# Designing an antibody Fv against an Acinetobacter CopG domain protein

The target is a ribbon-helix-helix protein CopG domain-containing protein from Acinetobacter.

Target sequence: MKLHNPNPNEPTNLQMLVAEVKKSASSSYHGGYIQVPFRVEFASYTRLEALVKHTGSSRNKIMNDLLRIGIETLVASLDDETIKTLFEIETSITADLYASGKMKSGDQSDD

Starting Fv, with VH and VL each numbered sequentially: VH: QVQLVQSGAEVKKPGASVKVSCKASGYNFKRYLIHWVRQAPGQGLEWMGYIFPIADTTKYNEKFKGKATMTSDTSASTAYMELSSLRSDDTAVYYCARSPSNSYVLDYWGQGTTVTVSS VL: DIVMTQSPSTLSASVGDRVTITCKASQSIFGFLAWYQQKPGKAPKLLISDASSLQSGVPSRFSGSGSGTEFTLTISSLQPDDFATYFCQQYMPLPVTFGQGTKLEIK

Predicted complex (target, then binder):
């Protein structure tokens, strides 16, 4: 998997998570979130739990870190036409989310 | 190194137009939003809108519709903003700034372009 | 449009002081708030995103907190380089809006 850093002066989200796993950095998120039910595949679950136990971070935080990295990696591999289409969809979703009452202020205590 | 370099200061008379450029380097220009933000002398910051170069899609603050026109040239990694029918209260510093396409956090800014409108 | 109101408009402080600047949104913006520092004649510089996430290269004496409608920027021990104007910005609904600014001056 090739990772491109569009901001060479800043660490990528992957680099930040690697540093946290190595206990050389830490981070937190206190913004908004959406509650979405998610069933984790068994093979992924054991690795996730090992990372949670090793870092001491919440399961929710580790899952969001991994999700952020996965989305970034996917988007970096997409063609320009797909990016245009995704932007239009994302813009519509964002407008709807603000009005909907589904967004919550974030606290990373939910394991 | 992400960098946004804007065109130089402009002095214009009322009724004229001005086109400010913002040349990007050090990143994939077409995959990020370019925002325009103005700052009148001694005043705060005012968002004017953005362009997404890959989609050639613009979003304007309603206050500046008809006043500002935002364009881009992806082959030159350059965004432009044209102000029409200039008035003295258009005197300000105009900044370009970059954000991710899914967030409007302005992580890198151009140096600003001073536009002075006087008779 | 979301109105962002900063307080105070001007703040006088000495090197070494702990300083707090407040930003209030007219409606909930959850945690979608950024803080910028601007020195005279210069472009704003991003300090904090997502209410509390410090940008790379920003000194750890800067911190942000808050959610919903009330947010604070704190400088734990003022340094000479910190005398500037500070702006908050919301970025959830369009149009993007900024606070009116807080000028931090040497006492």
């Amino acid at each position: 998997m090739k990772l491109h850093n569009p901001n060479p002066n800043e660490p990528t989200n992957l680099q930040m998570l690697v540093a946290e796993v190595k206990k050389s950095a830490s981070s937190s998120y206190h913004g908004g979130y959406i509650q979405v039910p998610f069933r984790v595949e068994f093979a992924s679950y054991t690795r996730l739990e090992a990372l949670v136990k090793h870092t001491g971070s919440s399961r929710n935080k580790i899952m969001n870190d991994l999700l952020r990295i996965g989305i970034e990696t996917l988007v970096a591999s997409l063609d320009d036409e797909t990016i245009k289409t995704l932007f239009e969809i994302e813009t519509s979703i964002t407008a709807d989310l603000y009005a909907s009452g589904k967004m919550k202020s974030g606290d990373q205590s939910d394991d | 190194q992400v960098q946004l370099v804007q065109s130089g200061a402009e002095v214009k008379k009322p009724g004229a137009s001005v086109k400010v450029s913002c040349k990007a380097s050090g990143y994939n220009f077409k995959r990020y939003l370019i925002h325009w933000v103005r700052q009148a002398p001694g005043q705060g910051l005012e968002w004017m809108g953005y362009i997404f170069p890959i989609a050639d899609t613009t979003k304007y603050n309603e206050k500046f519709k008809g006043k500002a026109t935002m364009t881009s040239d992806t082959s030159a990694s350059t965004a432009y903003m044209e102000l029409s029918s200039l008035r003295s209260d258009d005197t300000a510093v105009y900044y370009c700034a970059r954000s991710p396409s899914n967030s409007y956090v302005l992580d890198y800014w151009g140096q600003g372009t001073t536009v002075t409108v006087s008779s | 449009d979301i109105v962002m109101t900063q307080s105070p408009s001007t703040l006088s402080a000495s090197v070494g002081d702990r300083v707090t600047i407040t930003c209030k949104a007219s409606q909930s913006i959850f945690g979608f708030l950024a803080w910028y520092q601007q020195k005279p004649g210069k472009a704003p510089k991003l300090l904090i995103s997502d209410a509390s996430s410090l940008q790379s290269g920003v000194p750890s004496r800067f911190s942000g907190s808050g959610s919903g409608t009330e947010f604070t920027l704190t400088i734990s021990s003022l340094q000479p380089d910190d005398f500037a104007t500070y702006f908050c910005q919301q970025y959830m609904p369009l149009p993007v809006t900024f606070g009116q600014g807080t000028k931090l001056e040497i006492k």

Every structure and binding change here is computed by a model, not measured.

## Trial 1

Q: What follows from VH R31Q in CDR-H1 together with VL F32P in CDR-L1?

A: Computed binding drops sharply, and the starting design remains the reference, the best design so far. There, VH R31 forms a salt bridge with target D80, hydrogen-bonds to the target backbone at V75 and L78, and rests against I83. VL F32 lies against target G32 and M103. The variant cannot be placed reliably, but losing either the charge or the aromatic ring could account for the drop.

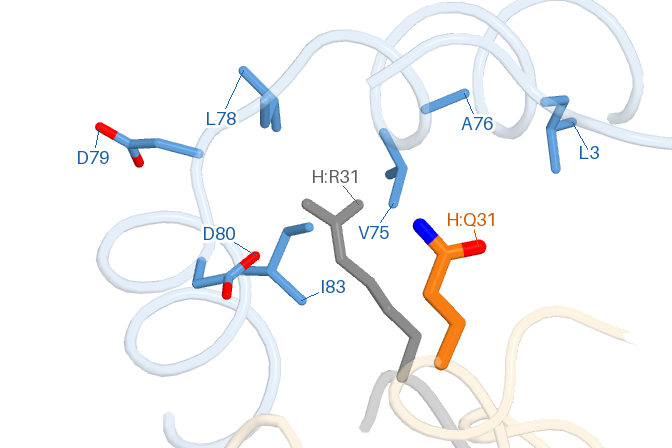
VH R31Q near target V75, L78, D80 and I83, with the old side chain gray, the new one orange and target residues blue. In every panel, a dashed line is a polar contact in that particular model; only those that persist from model to model count as bonds in the text.

## Trial 2

Q: How does the design respond to VH R98K in CDR-H3 and VL S28L in CDR-L1?

A: The pair is predicted to be harmless but no improvement, so the reference stays. VH R98 only grazes target P6, while VL S28 hydrogen-bonds through its backbone to target Y98. Neither new residue keeps a steady contact, which suggests that these interactions are dispensable here.

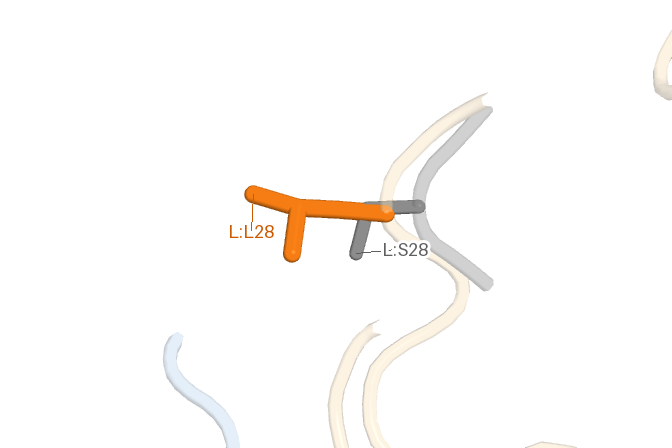
VL S28L, with no target residue close enough to draw.

## Trial 3

Q: What about the neighboring CDR-H2 replacements VH I54L and VH A55S?

A: They are predicted to boost binding, and both enter the reference. VH I54 sits against D80 and I83 on a target helix, and leucine also reaches K84. VH S55 only brushes target K84 and F87, where alanine lay against K84. Elsewhere, VL F30 gains target S105. Leucine branches farther from the backbone than isoleucine and may fit the helix better, though either replacement could be responsible.

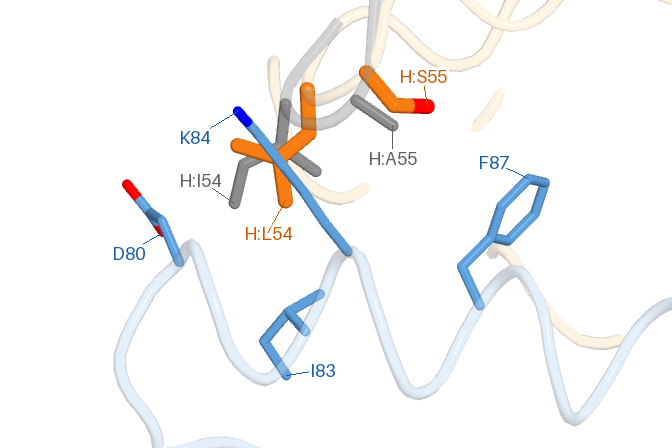
VH I54L and VH A55S beside target D80, I83, K84 and F87.

## Trial 4

Q: Suppose CDR-H1 and CDR-H2 each gain an aromatic ring, through VH R31Y and VH L54F. What happens?

A: The predicted effect is strongly negative, and neither is kept. Tyrosine cannot reproduce the salt bridge from VH R31 to target D80, and phenylalanine may be too bulky where VH L54 meets target D80, I83 and K84. Both explanations are tentative, since the modelled complex is unreliable.

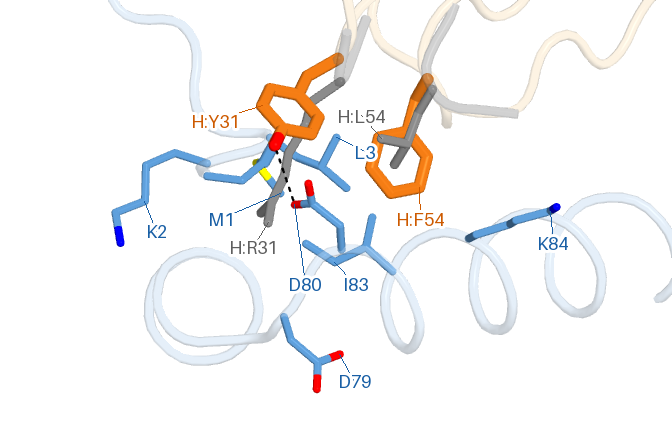
VH R31Y and VH L54F with target residues including D80, I83 and K84.

## Trial 5

Q: Where does the reversal VH L54I lead when paired with VL G31K in CDR-L1?

A: Computed binding goes down, and the reference holds. Isoleucine this time matches leucine's contacts with target D80, I83 and K84. VL G31 made only glancing contact, whereas lysine hydrogen-bonds to the backbone of target H30 and lies against target G31 and S105. However, VL F30 trades target Y98 for G32, and VL F32 loses target G32. Disturbing these rings may cost more than the lysine brings.

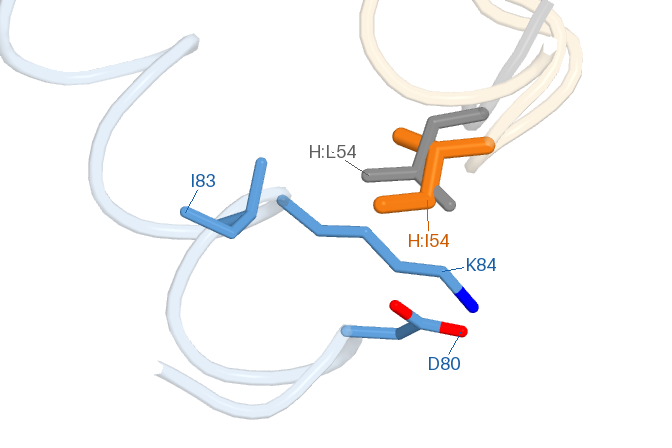
VH L54I next to target D80, I83 and K84.

## Trial 6

Q: What comes of VH F52L and VH L54Q in CDR-H2, plus VL M92L in CDR-L3?

A: The set is expected to reduce affinity greatly and is dropped. In the reference, VH F52 meets target F87, VH L54 sits on the same helix, and VL M92 touches target T94, Y98 and M103. The new contacts are too uncertain to read, but removing a ring and adding a polar amide plausibly weakens the nonpolar face of CDR-H2.

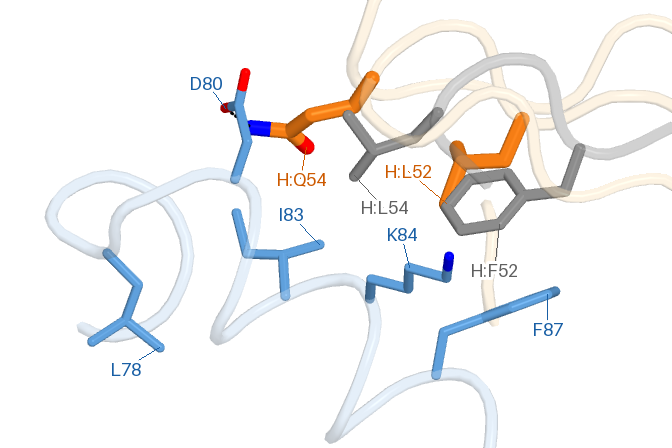
VH L54Q and VH F52L near target D80, I83, K84 and F87.

## Trial 7

Q: How does CDR-H2 fare with VH Y50R, VH F52Y and VH L54D?

A: Computed binding falls steeply, leaving the reference unchanged. VH Y50 and VH F52 normally both press against target F87, and the replacements bring a charge and a hydroxyl to that nonpolar site. VH D54 would also put a negative charge near target D80. Repulsion is a reasonable guess, although no dependable binding geometry emerges.

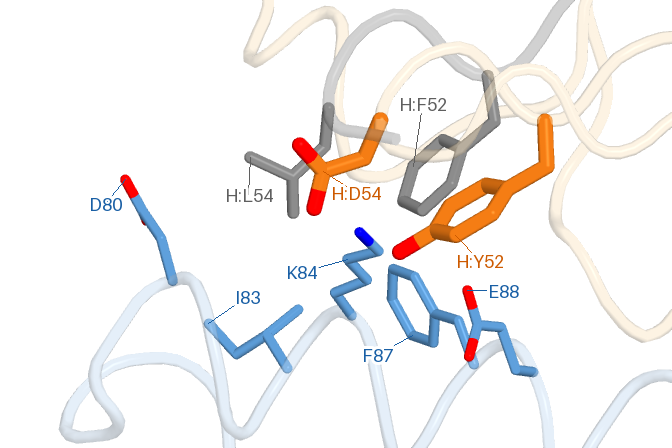
VH L54D and VH F52Y with target D80, I83, K84, F87 and E88.

## Trial 8

Q: What is the effect of VH F52I alongside VL Q27Y in CDR-L1?

A: The pair is predicted to be very harmful and is not retained. VH I52 only skims target F87, and VH Y50 and VH T57 lose that residue too, so the ring of VH F52 may organize the whole cluster. Target Y98 also loses its hydrogen bonds with VL Q27 and the VL S28 backbone, so the damage could come from either chain.

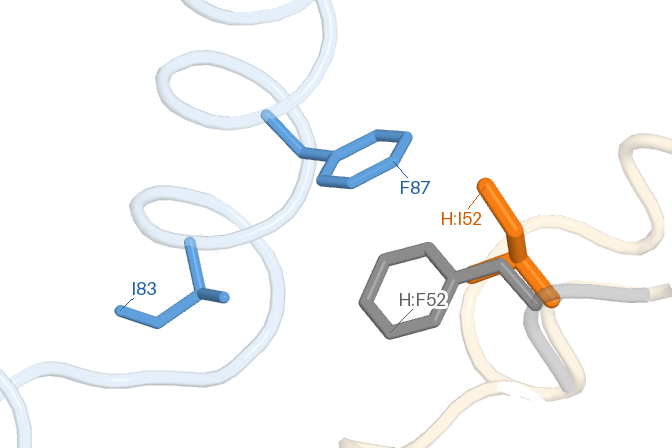
VH F52I beside target I83 and F87.

## Trial 9

Q: And if VH L54Q comes with VL S28M?

A: This is predicted to diminish binding greatly, so the reference stands. VH Q54 still touches target D80 and K84 and adds a hydrogen bond to the D80 backbone, but gives up I83. VH K30 also stops packing against target D80. Since VL M28 preserves the backbone hydrogen bond to target Y98, the likelier cause is the exchange of a nonpolar side chain for a polar one in VH.

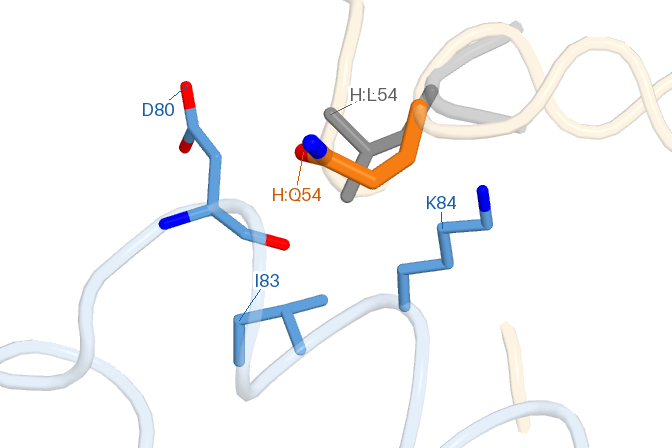
VH L54Q next to target D80, I83 and K84.

## Trial 10

Q: What does VH L54F do in the company of VL P93I in CDR-L3?

A: Computed binding goes far down, and both are discarded. VL P93 rests against target Y98 in the reference, and its rigid ring may shape the loop. Phenylalanine may crowd the target helix that VH L54 fits against. Without a trustworthy model of the variant complex, neither idea can be checked.

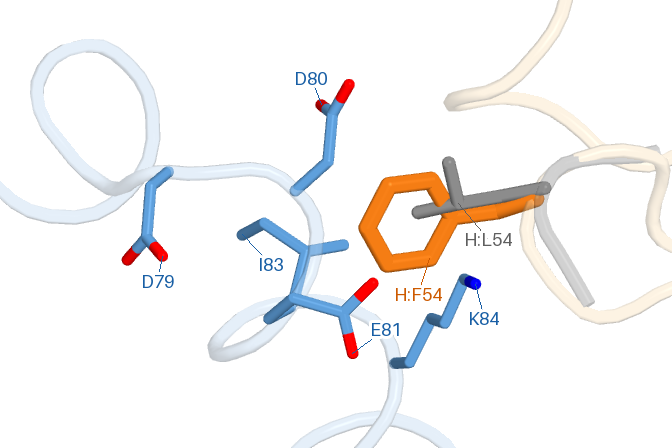
VH L54F, with the variant overlaid on the earlier design's pose, near target D80, I83 and K84.

## Trial 11

Q: Consider VH K30L in CDR-H1 with VH L54K and VH T57L in CDR-H2. What is the result?

A: The predicted effect is again strongly negative, and nothing carries forward. VH K30L removes the charge that pairs with target D80. VH L54K puts a positive charge near target K84, and VH T57L enlarges a residue touching target F87. Any of these might contribute, as the variant's placement is uncertain.

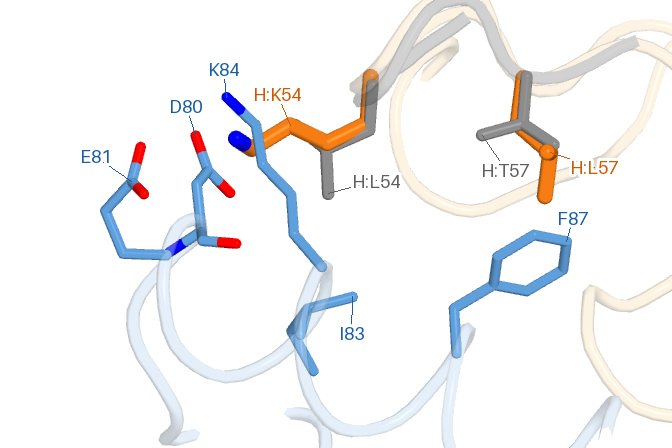
VH L54K and VH T57L, superimposed on the earlier design's pose, with target D80, I83, K84 and F87.

## Trial 12

Q: How do VH N102H and VH Y108S in CDR-H3, with VL S56T in CDR-L2, compare with the reference?

A: Computed binding is essentially unchanged, and the reference is kept. VH H102 grazes target E90 just as asparagine did, and VH S108 loses tyrosine's faint touch on target E10. VL T56 keeps target E10 and adds P11, while VL F30 gains target G32. These shifts either matter little or cancel out.

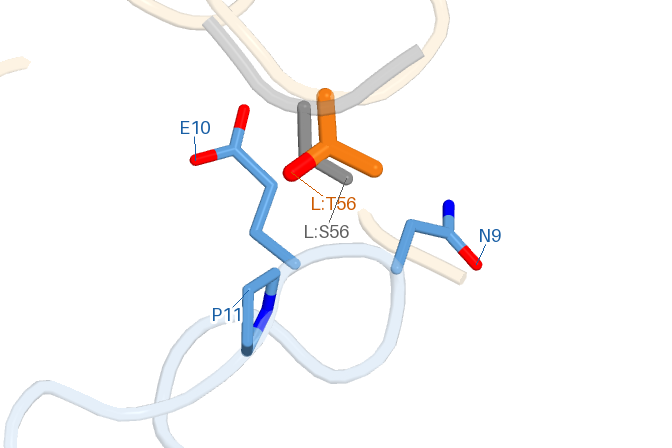
VL S56T beside target N9, E10 and P11.

## Trial 13

Q: What happens with VH L54V and VH S55L, joined by VL D50S in CDR-L2?

A: They are expected to reduce affinity substantially and are set aside. The shorter VH V54 reaches only target D80, losing I83 and K84. VH L55 lies more firmly against target K84 and F87 than serine did, but VH T57 loses F87. VL S50 loosens the contact with target Y29, and VL F30 loses target K104. The added bulk of VH L55 apparently cannot offset these losses.

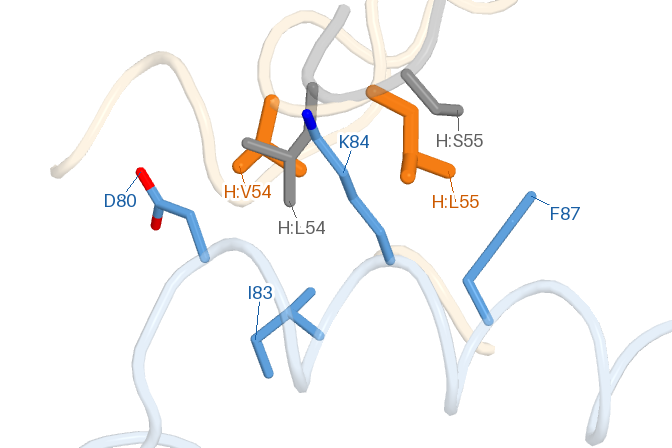
VH L54V and VH S55L near target D80, I83, K84 and F87.

## Trial 14

Q: What do VH P100K in CDR-H3 and VL M92F in CDR-L3 do together?

A: Computed binding goes up, and this variant becomes the reference. VL F92 keeps methionine's contacts with target T94, Y98 and M103 and adds L97, although VL F30 loses target S105. A broad, rigid ring plausibly covers this largely nonpolar patch better. VH position 100 has no steady target contact before or after, but an indirect effect through loop shape remains possible.

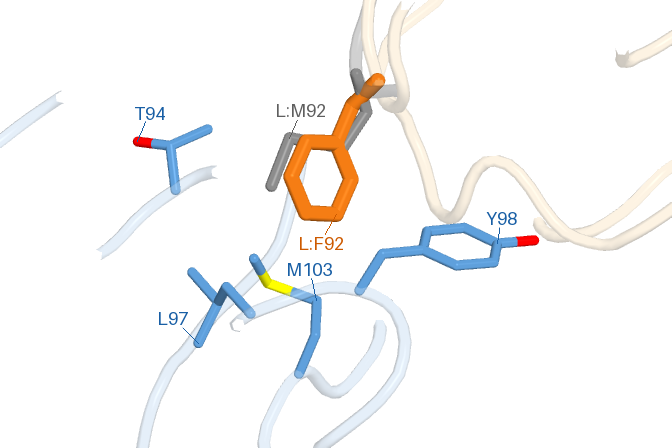
VL M92F among target T94, L97, Y98 and M103.

## Trial 15

Q: How does the design take two branched aliphatic residues, through VH F52V and VL Q27I?

A: They are predicted to diminish binding severely, so the reference stays. VH V52 still touches target F87, but VH L33, Y50 and T57 all lose it, echoing trial 8. VL I27 cannot make glutamine's hydrogen bond to target Y98. New contacts appear from VH L54 to target F87, VH S101 to target E90 and VL S52 to target H30, yet they seem a poor substitute.

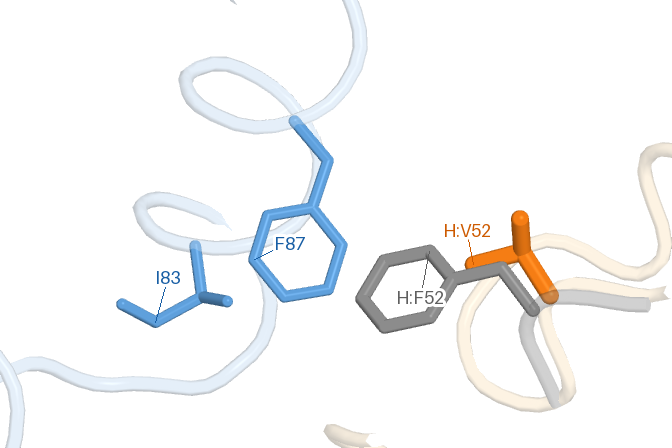
VH F52V next to target I83 and F87.

## Trial 16

Q: What is the outcome of VH S55A, VL F32Y and, in CDR-L2, VL Q55R?

A: The combination is predicted to be harmful and is not adopted. VL Y32 adds hydrogen bonds to target Y29 and the G32 backbone, VL R55 turns a faint contact with target E10 into a salt bridge, and VL F30 gains target G31, G32 and S105. VH A55 touches target K84 as serine did.

Against that, VH L54 loses target K84, and the hydrogen bonds from VH Y108 to target E10 and from the VL S28 backbone to target Y98 disappear. These losses may outweigh the gains, but the contacts single out no cause.

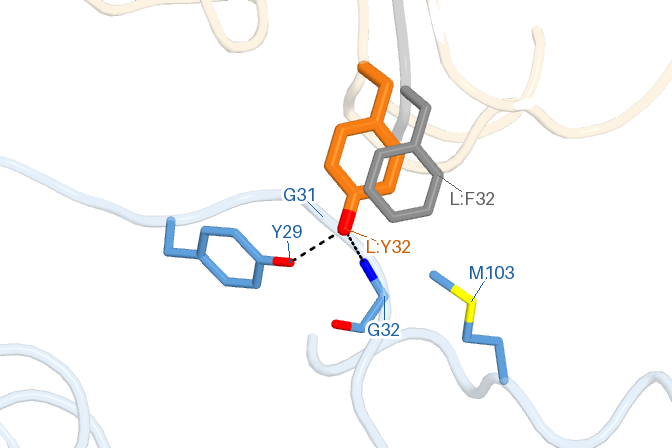
VL F32Y with target Y29, G31, G32 and M103.

## Trial 17

Q: What if VH L54V accompanies the reversal VL F92M?

A: The predicted effect is negative, and the reference keeps VH L54 and VL F92. Valine again loses target I83 and K84, though VH F52 picks up I83. Methionine holds target Y98 and M103 but lets go of T94 and L97. A backbone hydrogen bond between VL G31 and target G31 also vanishes. Both sites seem to suffer from thinner coverage.

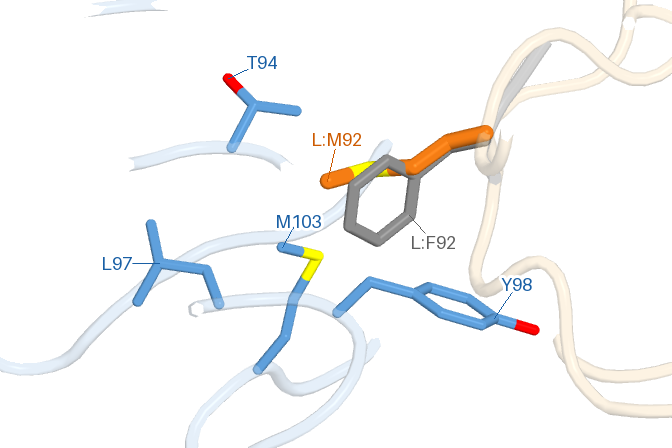
VL F92M beside target T94, L97, Y98 and M103.

## Trial 18

Q: Where do VH V105L in CDR-H3 and the CDR-L2 pair VL S52T and VL Q55R take the design?

A: They are expected to enhance affinity, and all three join the reference. Threonine's extra methyl group may explain why VL T52 settles against target H30, which serine only brushed. VL R55 again forms a salt bridge with target E10, which glutamine hardly reached. VH position 105 makes no steady target contact either way. Since VL Q55R was also part of trial 16, its salt bridge does not guarantee a gain, and the credit belongs to the set.

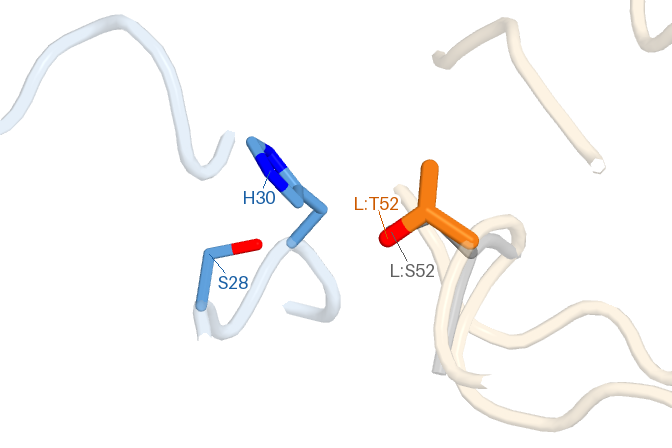
VL S52T near target S28 and H30.

## What this target wants from a binder

The best design is that of trial 18, with predicted binding far above the start. It carries VH I54L, A55S, P100K and V105L, and VL S52T, Q55R and M92F.

Final sequence: VH: QVQLVQSGAEVKKPGASVKVSCKASGYNFKRYLIHWVRQAPGQGLEWMGYIFPLSDTTKYNEKFKGKATMTSDTSASTAYMELSSLRSDDTAVYYCARSKSNSYLLDYWGQGTTVTVSS VL: DIVMTQSPSTLSASVGDRVTITCKASQSIFGFLAWYQQKPGKAPKLLISDATSLRSGVPSRFSGSGSGTEFTLTISSLQPDDFATYFCQQYFPLPVTFGQGTKLEIK

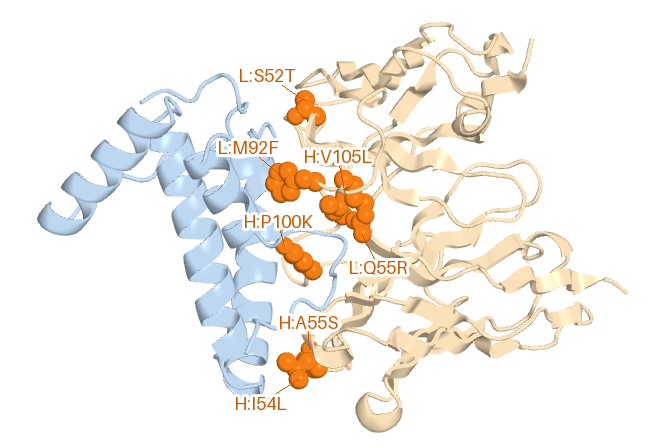
The whole final complex, with the target pale blue, the binder pale orange and side chains that differ from the start as orange spheres.

Its interface is modelled with confidence, though every replacement came with others, so preferences at single positions are inferences.

On the target helix bearing D80, I83, K84 and F87, the predictions favor positive charges at VH K30 and R31 to pair with D80, and a medium-sized nonpolar side chain, leucine, at VH 54, next to a small VH S55. They also favor phenylalanine at VH 52, which meets target F87 together with VH L33, Y50, T57 and S101.

Around target Y98 and M103, they favor the nonpolar rings of VL F30, F32, F92 and P93, with VL F92 extending to target T94 and L97. Along the target's loops, the preferred combination has glycine at VL 31, threonine at VL 52 against target H30, and arginine at VL 55 opposite target E10.

The predictions argue against removing the VH charges facing target D80, putting an aliphatic residue at VH 52, or making VH 54 shorter, aromatic, polar or charged. They also discourage gaining new hydrogen bonds at the expense of established contacts with target I83, F87 and Y98.